Researcher: Which surface of the target does this nanobody cover? The target is a phosphoinositide phospholipase C from a teleost fish, possibly just one domain.

Target sequence: MWCSATDKDETSHKQEGVQDDEDVKLMLQGSSMVKVRAPRWQKRRTLKLLEDGVTIWCQSHKTSSRAKEQQSFSVMDVECVREGCQSETLQQMVGSVPENSCMTVVFKGPRKSLDLVCQSQQEAQHWSRGIRKLQERVENMTQKEKLDQYPDLRSFEIV

Starting nanobody: QVQLVESGGGLVQPGGSLRLSCAASGFTISDYTMTWVRQAPGKGPEWIADIDASGNTYRDDSTKGRFTISRDNAKNTLYLQMTSLKPEDTALYYCTAFNIGLDDEGWLKFYRGPGTQVTVSS

In silico complex, binder last:
């Protein structure tokens, strides 16, 4: 839907609370995924939307405290989510992964993209749609609401 | 040895029905997300339906209820019931098995059968 060939067929009623959205509910529960950096570098992760509705944890098993900090991102730092084997790394794995269950989180700026294999195509779709919906909610907030609720995200308005 | 073997394909007239089977050995299908995928010549793979380890089923809207996924855990076999077949359904149909939580060392366990040909033609 996102970086290229974006599908803009959105549902009409985006006024409901973020906690009631089915994509967001799944993200709040968390999903087991595999992070991929190379064909022979695959690590299991749990991705979970935090209760602030903006921060996504990518939890690993054997992390230092500094590595733990590098395993989270804001939905507002995401340029797009590409479903399928759409990265160079995932393309090298075609035939060895469930292609429709793969996704790539592309970040704004120089941060390296995050290649993921989800448990199912439905999970990949939930996460892709959910991130877009959360971005849209933050963009629709007033400047005061953003500062009151997400002080760590003040850069939305400054940068 | 892990193996998936599909059967039940063949030539069928438009409007007909087929039941595809995917027999699994070397693992227990109820521990996996089992998937039917089809691929027509010159096209990319097209997901049709899943059944997850909990037994929940999901299917693509494009087949609009004509195709039903099911499994028989006692026979370790996955099924796809196809009805109201159309020429556009002509493709190689194969099953896959995937379980992300079985290998904590980070290696994906993804298995794919060779497929069974379905041809819908008068």

Modeller: It covers a patch of strands and loops bearing the target's nonpolar Val34, Val97, Pro98 and Val117, then crosses Gln119 to a helix carrying Gln121 and Gln122. Numbering is sequential along each chain, with no antibody scheme. All structures and outcomes here are computed, and none has been measured.

Researcher: The starting design is our reference. True or false: F98V/I100Y binds less tightly.

Modeller: True, it is predicted to bind less tightly. In the binder's CDR3, Phe98 rests on target Pro98, Val117 and Gln119. Binder Ile100 meets target Met33, Val34, Cys118 and Gln119, with a backbone hydrogen bond to the last. The variant cannot be placed reliably, and neither edit can be blamed alone.

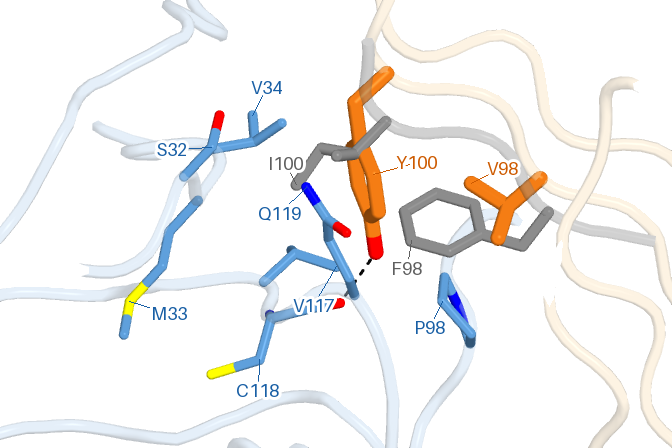
F98V/I100Y near target Val34, Pro98 and Gln119, with old side chains gray, new ones orange and target residues blue. Each close-up shows one of several predicted models, with close polar atoms joined by dashes; some don't hold up in repeat predictions, and the text doesn't count them.

Researcher: Does F98G/W107E enhance affinity, reduce it or leave it alone?

Modeller: It reduces predicted affinity. Glycine removes the binder's Phe98 ring, while glutamate replaces a CDR3 tryptophan lying against target Arg40. An acid might complement that arginine, but no dependable pose emerges to show such a pairing.

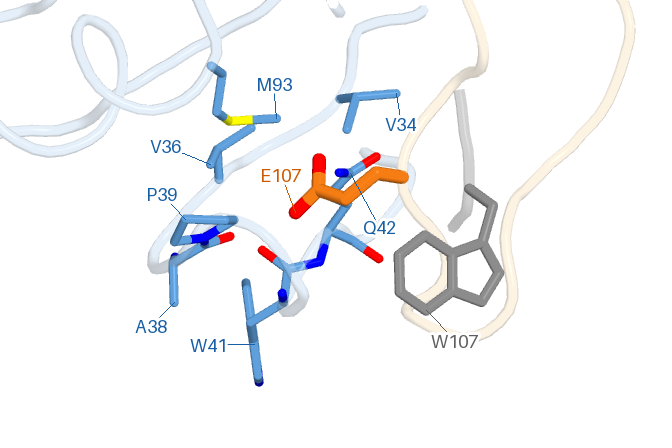
W107E, overlaid on the reference pose, with target Pro39, Trp41 and Gln42.

Researcher: What is the expected effect of F98W/G106Y?

Modeller: It is expected to diminish binding. Tryptophan keeps binder position 98 aromatic but enlarges it, and tyrosine adds bulk where CDR3's Gly106 only grazes target Gln42. Either could crowd the loop, though the variant's placement is too uncertain to tell.

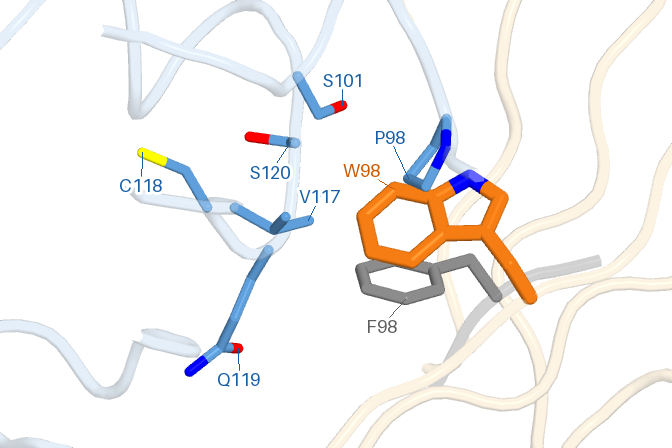
F98W beside target Pro98, Val117 and Gln119.

Researcher: True or false: F110Y costs the binder some binding.

Modeller: False; it gains predicted binding. Phe110 in CDR3 lies along the target loop at Ser96, Val97 and Pro98. Tyrosine keeps those contacts and also reaches Gly95. The ring probably preserves the fit while its hydroxyl suits the loop's polar backbone. This variant becomes the reference.

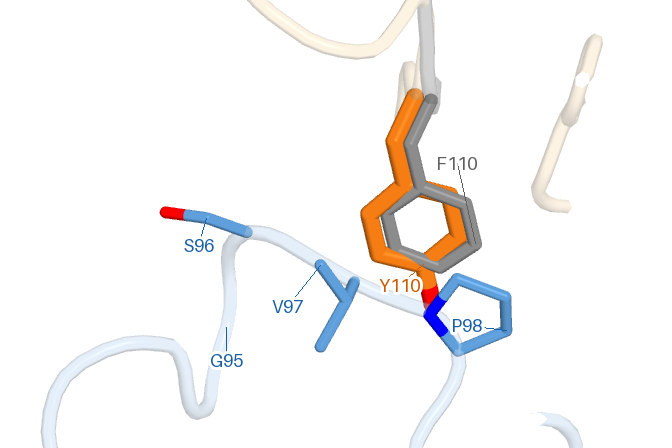
F110Y against target Gly95, Ser96, Val97 and Pro98.

Researcher: True or false: F98M strengthens binding.

Modeller: False; modelled binding gets far weaker. The binder's ring against target Pro98, Val117 and Gln119 gives way to a flexible chain, and no convincing pose remains. Methionine is also nonpolar, so hydrophobicity alone seems insufficient here.

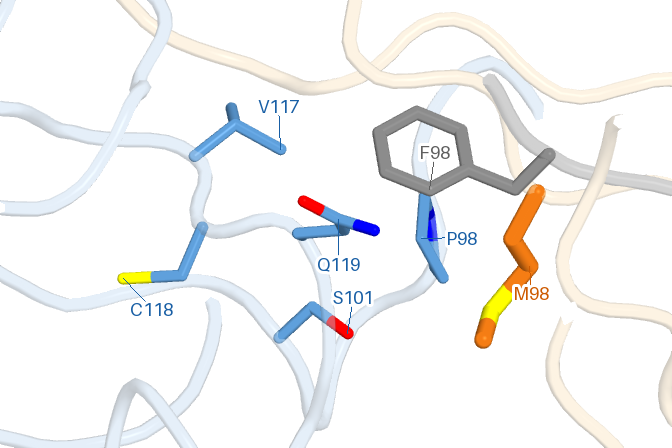
F98M, overlaid on the reference pose, with target Pro98, Val117 and Gln119.

Researcher: Would I regret ordering T33Y/G106Y?

Modeller: Probably; predicted binding is much worse. In the reference, CDR1's Thr33 only brushes target Gln119, as binder Gly106 does target Gln42. Light contact need not mean room for a tyrosine, but without a reliable pose, crowding is only a guess.

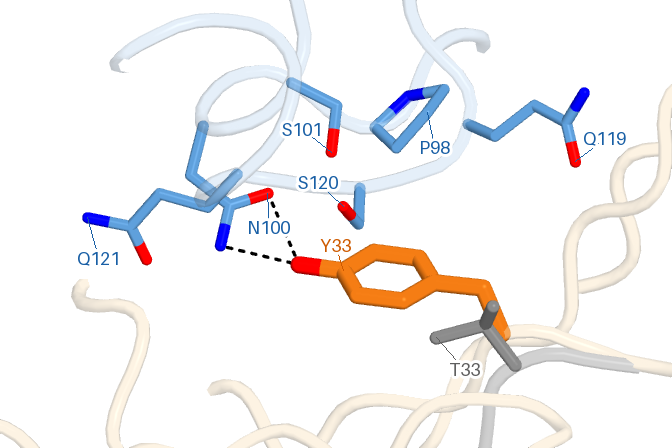
T33Y near target Gln119, Ser120 and Gln121.

Researcher: True or false: L108Y binds less tightly than the reference.

Modeller: True, according to the prediction. Leu108 in CDR3 nestles against target Val34, Gln42 and Val117, with a backbone hydrogen bond to Gln42. The variant has no settled placement. A longer, polar-tipped ring may fit poorly beside those valines.

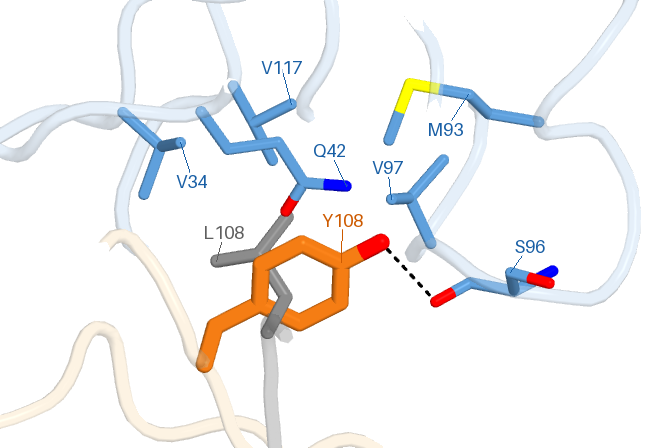
L108Y among target Val34, Gln42 and Val117.

Researcher: How would you categorise F98V/Y110E?

Modeller: As strongly affinity-reducing in the prediction. It removes both binder rings that touch target Pro98, and the pose becomes uncertain. Valine has less reach, and glutamate brings charge where tyrosine covered the target loop, so both may contribute.

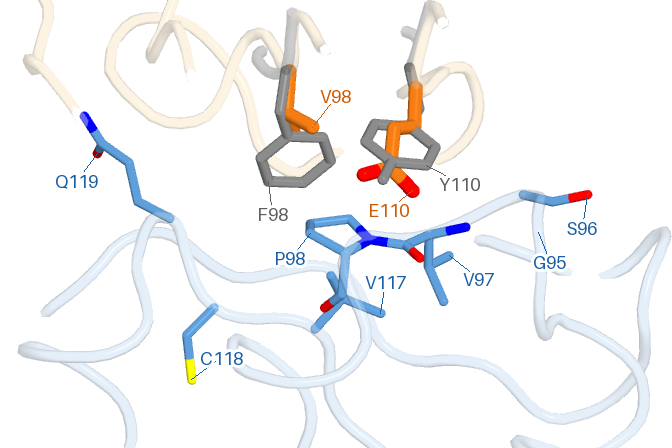
F98V/Y110E, overlaid on the reference pose, with target Val97, Pro98 and Val117.

Researcher: Briefly, what should F98L do to binding?

Modeller: It is expected to diminish binding greatly. Leucine is bulky and nonpolar, yet no trustworthy pose replaces the ring's contacts with target Pro98, Val117 and Gln119. I infer that phenylalanine's flat shape and particular size both matter.

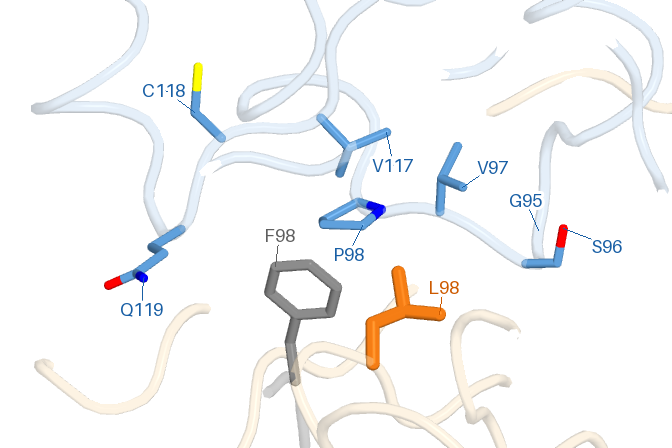
F98L beside target Val97, Pro98 and Val117.

Researcher: True or false: F98I/I100G gives up some binding.

Modeller: True, the computed loss is large. Besides removing the Phe98 ring, this step strips away the binder's Ile100 side chain, which in the reference spans target Ser32 to Val34 and Val117 to Gln119. Glycine may also loosen CDR3. The variant's contacts cannot be assigned reliably.

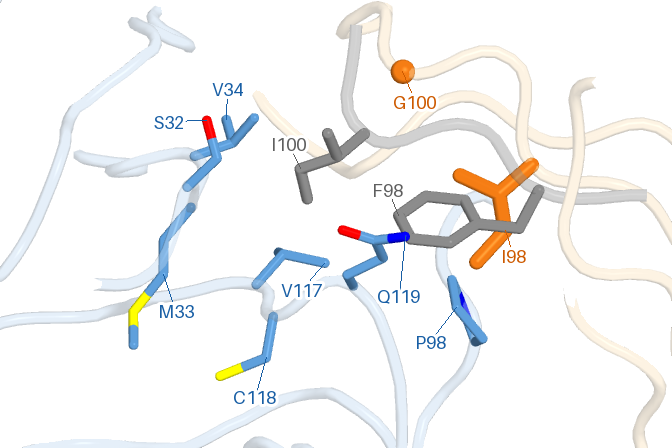
F98I/I100G, overlaid on the reference pose, with target Met33, Val34, Pro98 and Gln119.

Researcher: True or false: I100M improves binding.

Modeller: False; predicted binding weakens. The binder's methionine still touches target Met33, Val34, Cys118 and Gln119, but loses Ser32 and Val117. Isoleucine's branching close to the backbone probably fills this spot better than an unbranched chain.

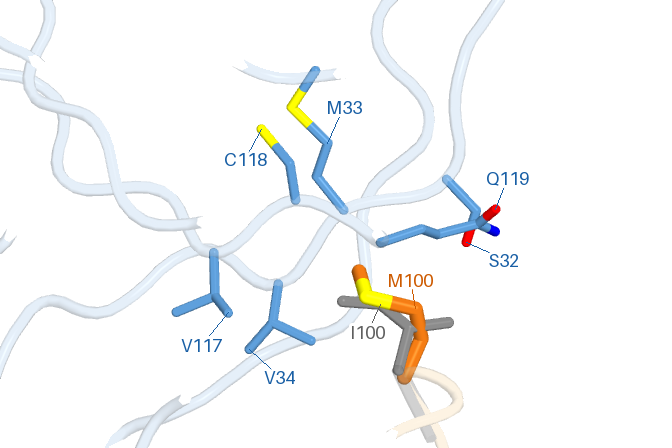
I100M among target Ser32, Met33, Val34 and Val117.

Researcher: Is F98Q/L102F an order I'd regret?

Modeller: Probably; binding is predicted to fall sharply. Glutamine puts a polar amide where the binder's ring met target Pro98 and Val117. Phenylalanine enlarges CDR3's Leu102, which only skims target Val34, Gln42 and Arg44. No clear pose results, and the earlier steps suggest that losing Phe98 could be enough to explain it.

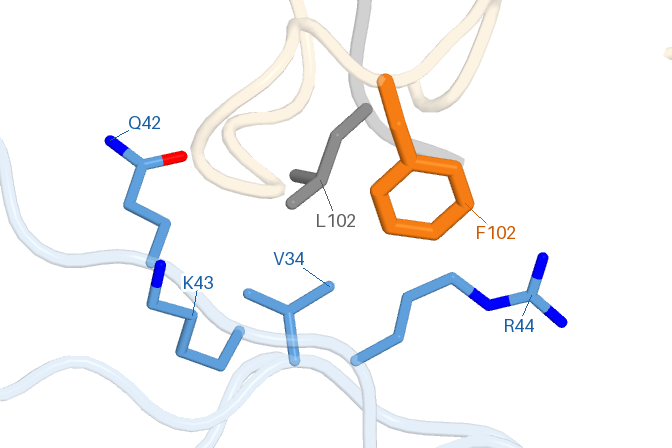
L102F, overlaid on the reference pose, with target Val34, Gln42 and Arg44.

Researcher: True or false: I100A/Y110L holds the target less tightly than the reference.

Modeller: True, far less tightly in the model. Alanine shortens the binder side chain lying on target Met33 and Val34, and leucine replaces the ring along target Gly95 to Pro98. Both plausibly reduce packing, though the variant cannot be positioned with confidence.

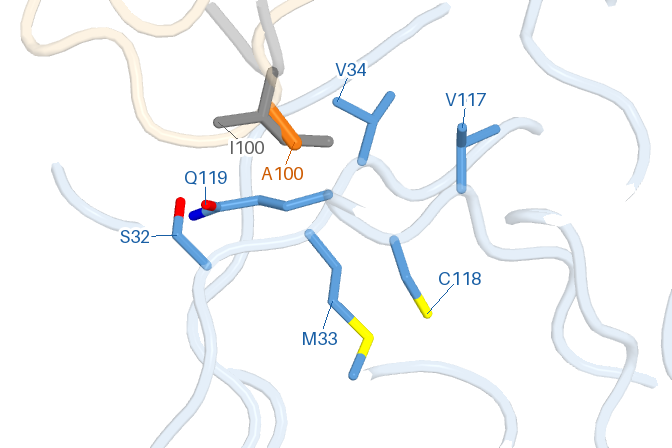
I100A near target Met33, Val34 and Cys118.

Researcher: Is Y58L/L102N affinity-enhancing, affinity-reducing or neutral?

Modeller: It is predicted to be affinity-enhancing. In CDR2, Tyr58 touches only target Gln122, whereas leucine meets both Gln121 and Gln122 on the helix. Binder Asn102 keeps just a light touch on target Arg44.

Elsewhere, binder Thr33 gains a hydrogen bond to the backbone of target Gln119 and contact with Ser120, and binder Asn56 gains a backbone hydrogen bond to target Gln122. Binder Trp107 leaves target Arg40, and binder Leu108 loses its hydrogen bond to target Gln42. The nanobody may be settling closer to the helix, though this step cannot separate the edits. Both enter the reference.

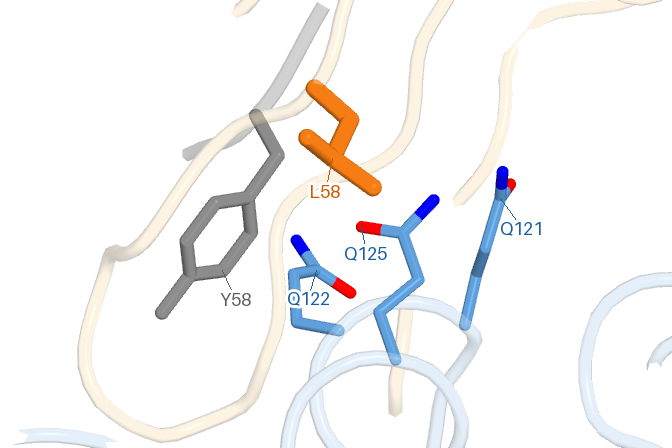
Y58L beside target Gln121, Gln122 and Gln125.

Researcher: What effect is expected from D103S/W107N?

Modeller: It is expected to enhance binding. CDR3's Asp103 has no steady target contact, while serine lightly touches target Arg44. Binder Trp107 by now leans on that arginine, and asparagine gives up the contact. Meanwhile binder Asp104 gains a backbone-to-backbone hydrogen bond with target Arg44, and binder Glu105 forms a salt bridge with target Lys43. Shedding bulk, charge or both may let the loop lie along this strand. The pair is carried forward.

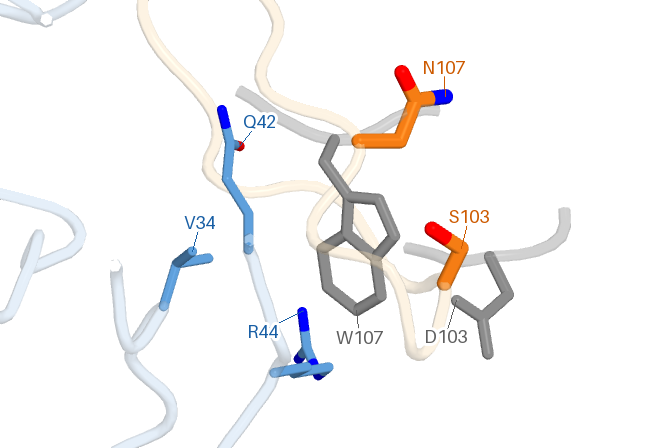
D103S/W107N near target Val34, Gln42 and Arg44.

Researcher: True or false: L58Y, restoring the tyrosine, costs binding.

Modeller: True, predicted binding drops. Tyrosine keeps target Gln122 but loses Gln121. Also gone are binder Asn56's hydrogen bond to target Gln122 and the contacts of binder Thr33 and Tyr110 with target Ser120 and Gly95, respectively. This isolates a benefit of leucine, perhaps because its smaller size allows closer seating, so Leu58 stays.

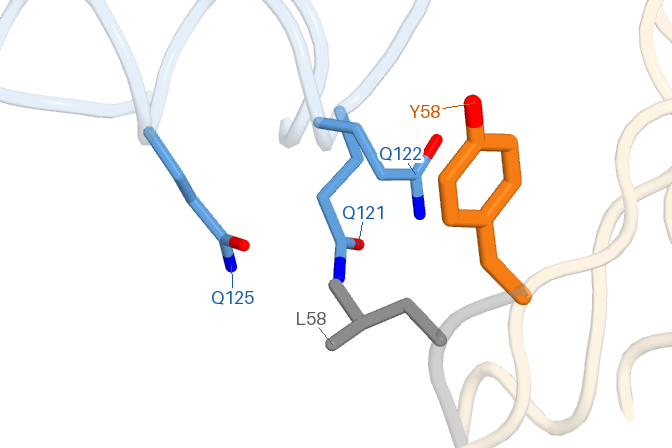
L58Y beside target Gln121, Gln122 and Gln125.

Researcher: Which design is best overall?

Modeller: The one carrying Y58L/L102N/D103S/W107N/F110Y. Its predicted binding is far better than the start's, with moderate confidence in the modelled interface.

Final sequence: QVQLVESGGGLVQPGGSLRLSCAASGFTISDYTMTWVRQAPGKGPEWIADIDASGNTLRDDSTKGRFTISRDNAKNTLYLQMTSLKPEDTALYYCTAFNIGNSDEGNLKYYRGPGTQVTVSS

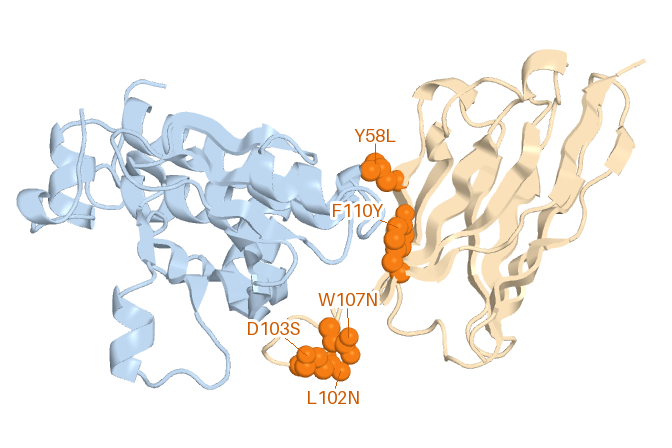
The whole final complex, with the target pale blue, the binder pale orange and side chains that differ from the start as orange spheres.

Researcher: What does this target want from a binder?

Modeller: The predictions favor a closely fitted CDR3 core. That means phenylalanine at 98 against target Pro98 and Val117, branched isoleucine at 100 on target Ser32 to Val34, leucine at 108 on target Val34, and tyrosine at 110 along target Gly95 to Pro98. Beside the helix, they prefer leucine to tyrosine at binder position 58.

Polar contacts surround that core. Target Gln119 takes hydrogen bonds from binder Thr33, Phe98 and Ile100, and target Gln122 from binder Asn56. Binder Gly101 and Asp104 make backbone hydrogen bonds with target Arg44, while acidic Glu105 pairs with target Lys43. Small polar residues at binder positions 102, 103 and 107 accompany this arrangement, though none is assessed alone.

The predictions argue against replacing the binder's Phe98, even with another nonpolar residue, and against methionine at 100 or tyrosine at 108. On the weaker evidence of paired edits, they also disfavor shrinking Ile100, removing the ring at 110, and putting tyrosine at 33, 100 or 106.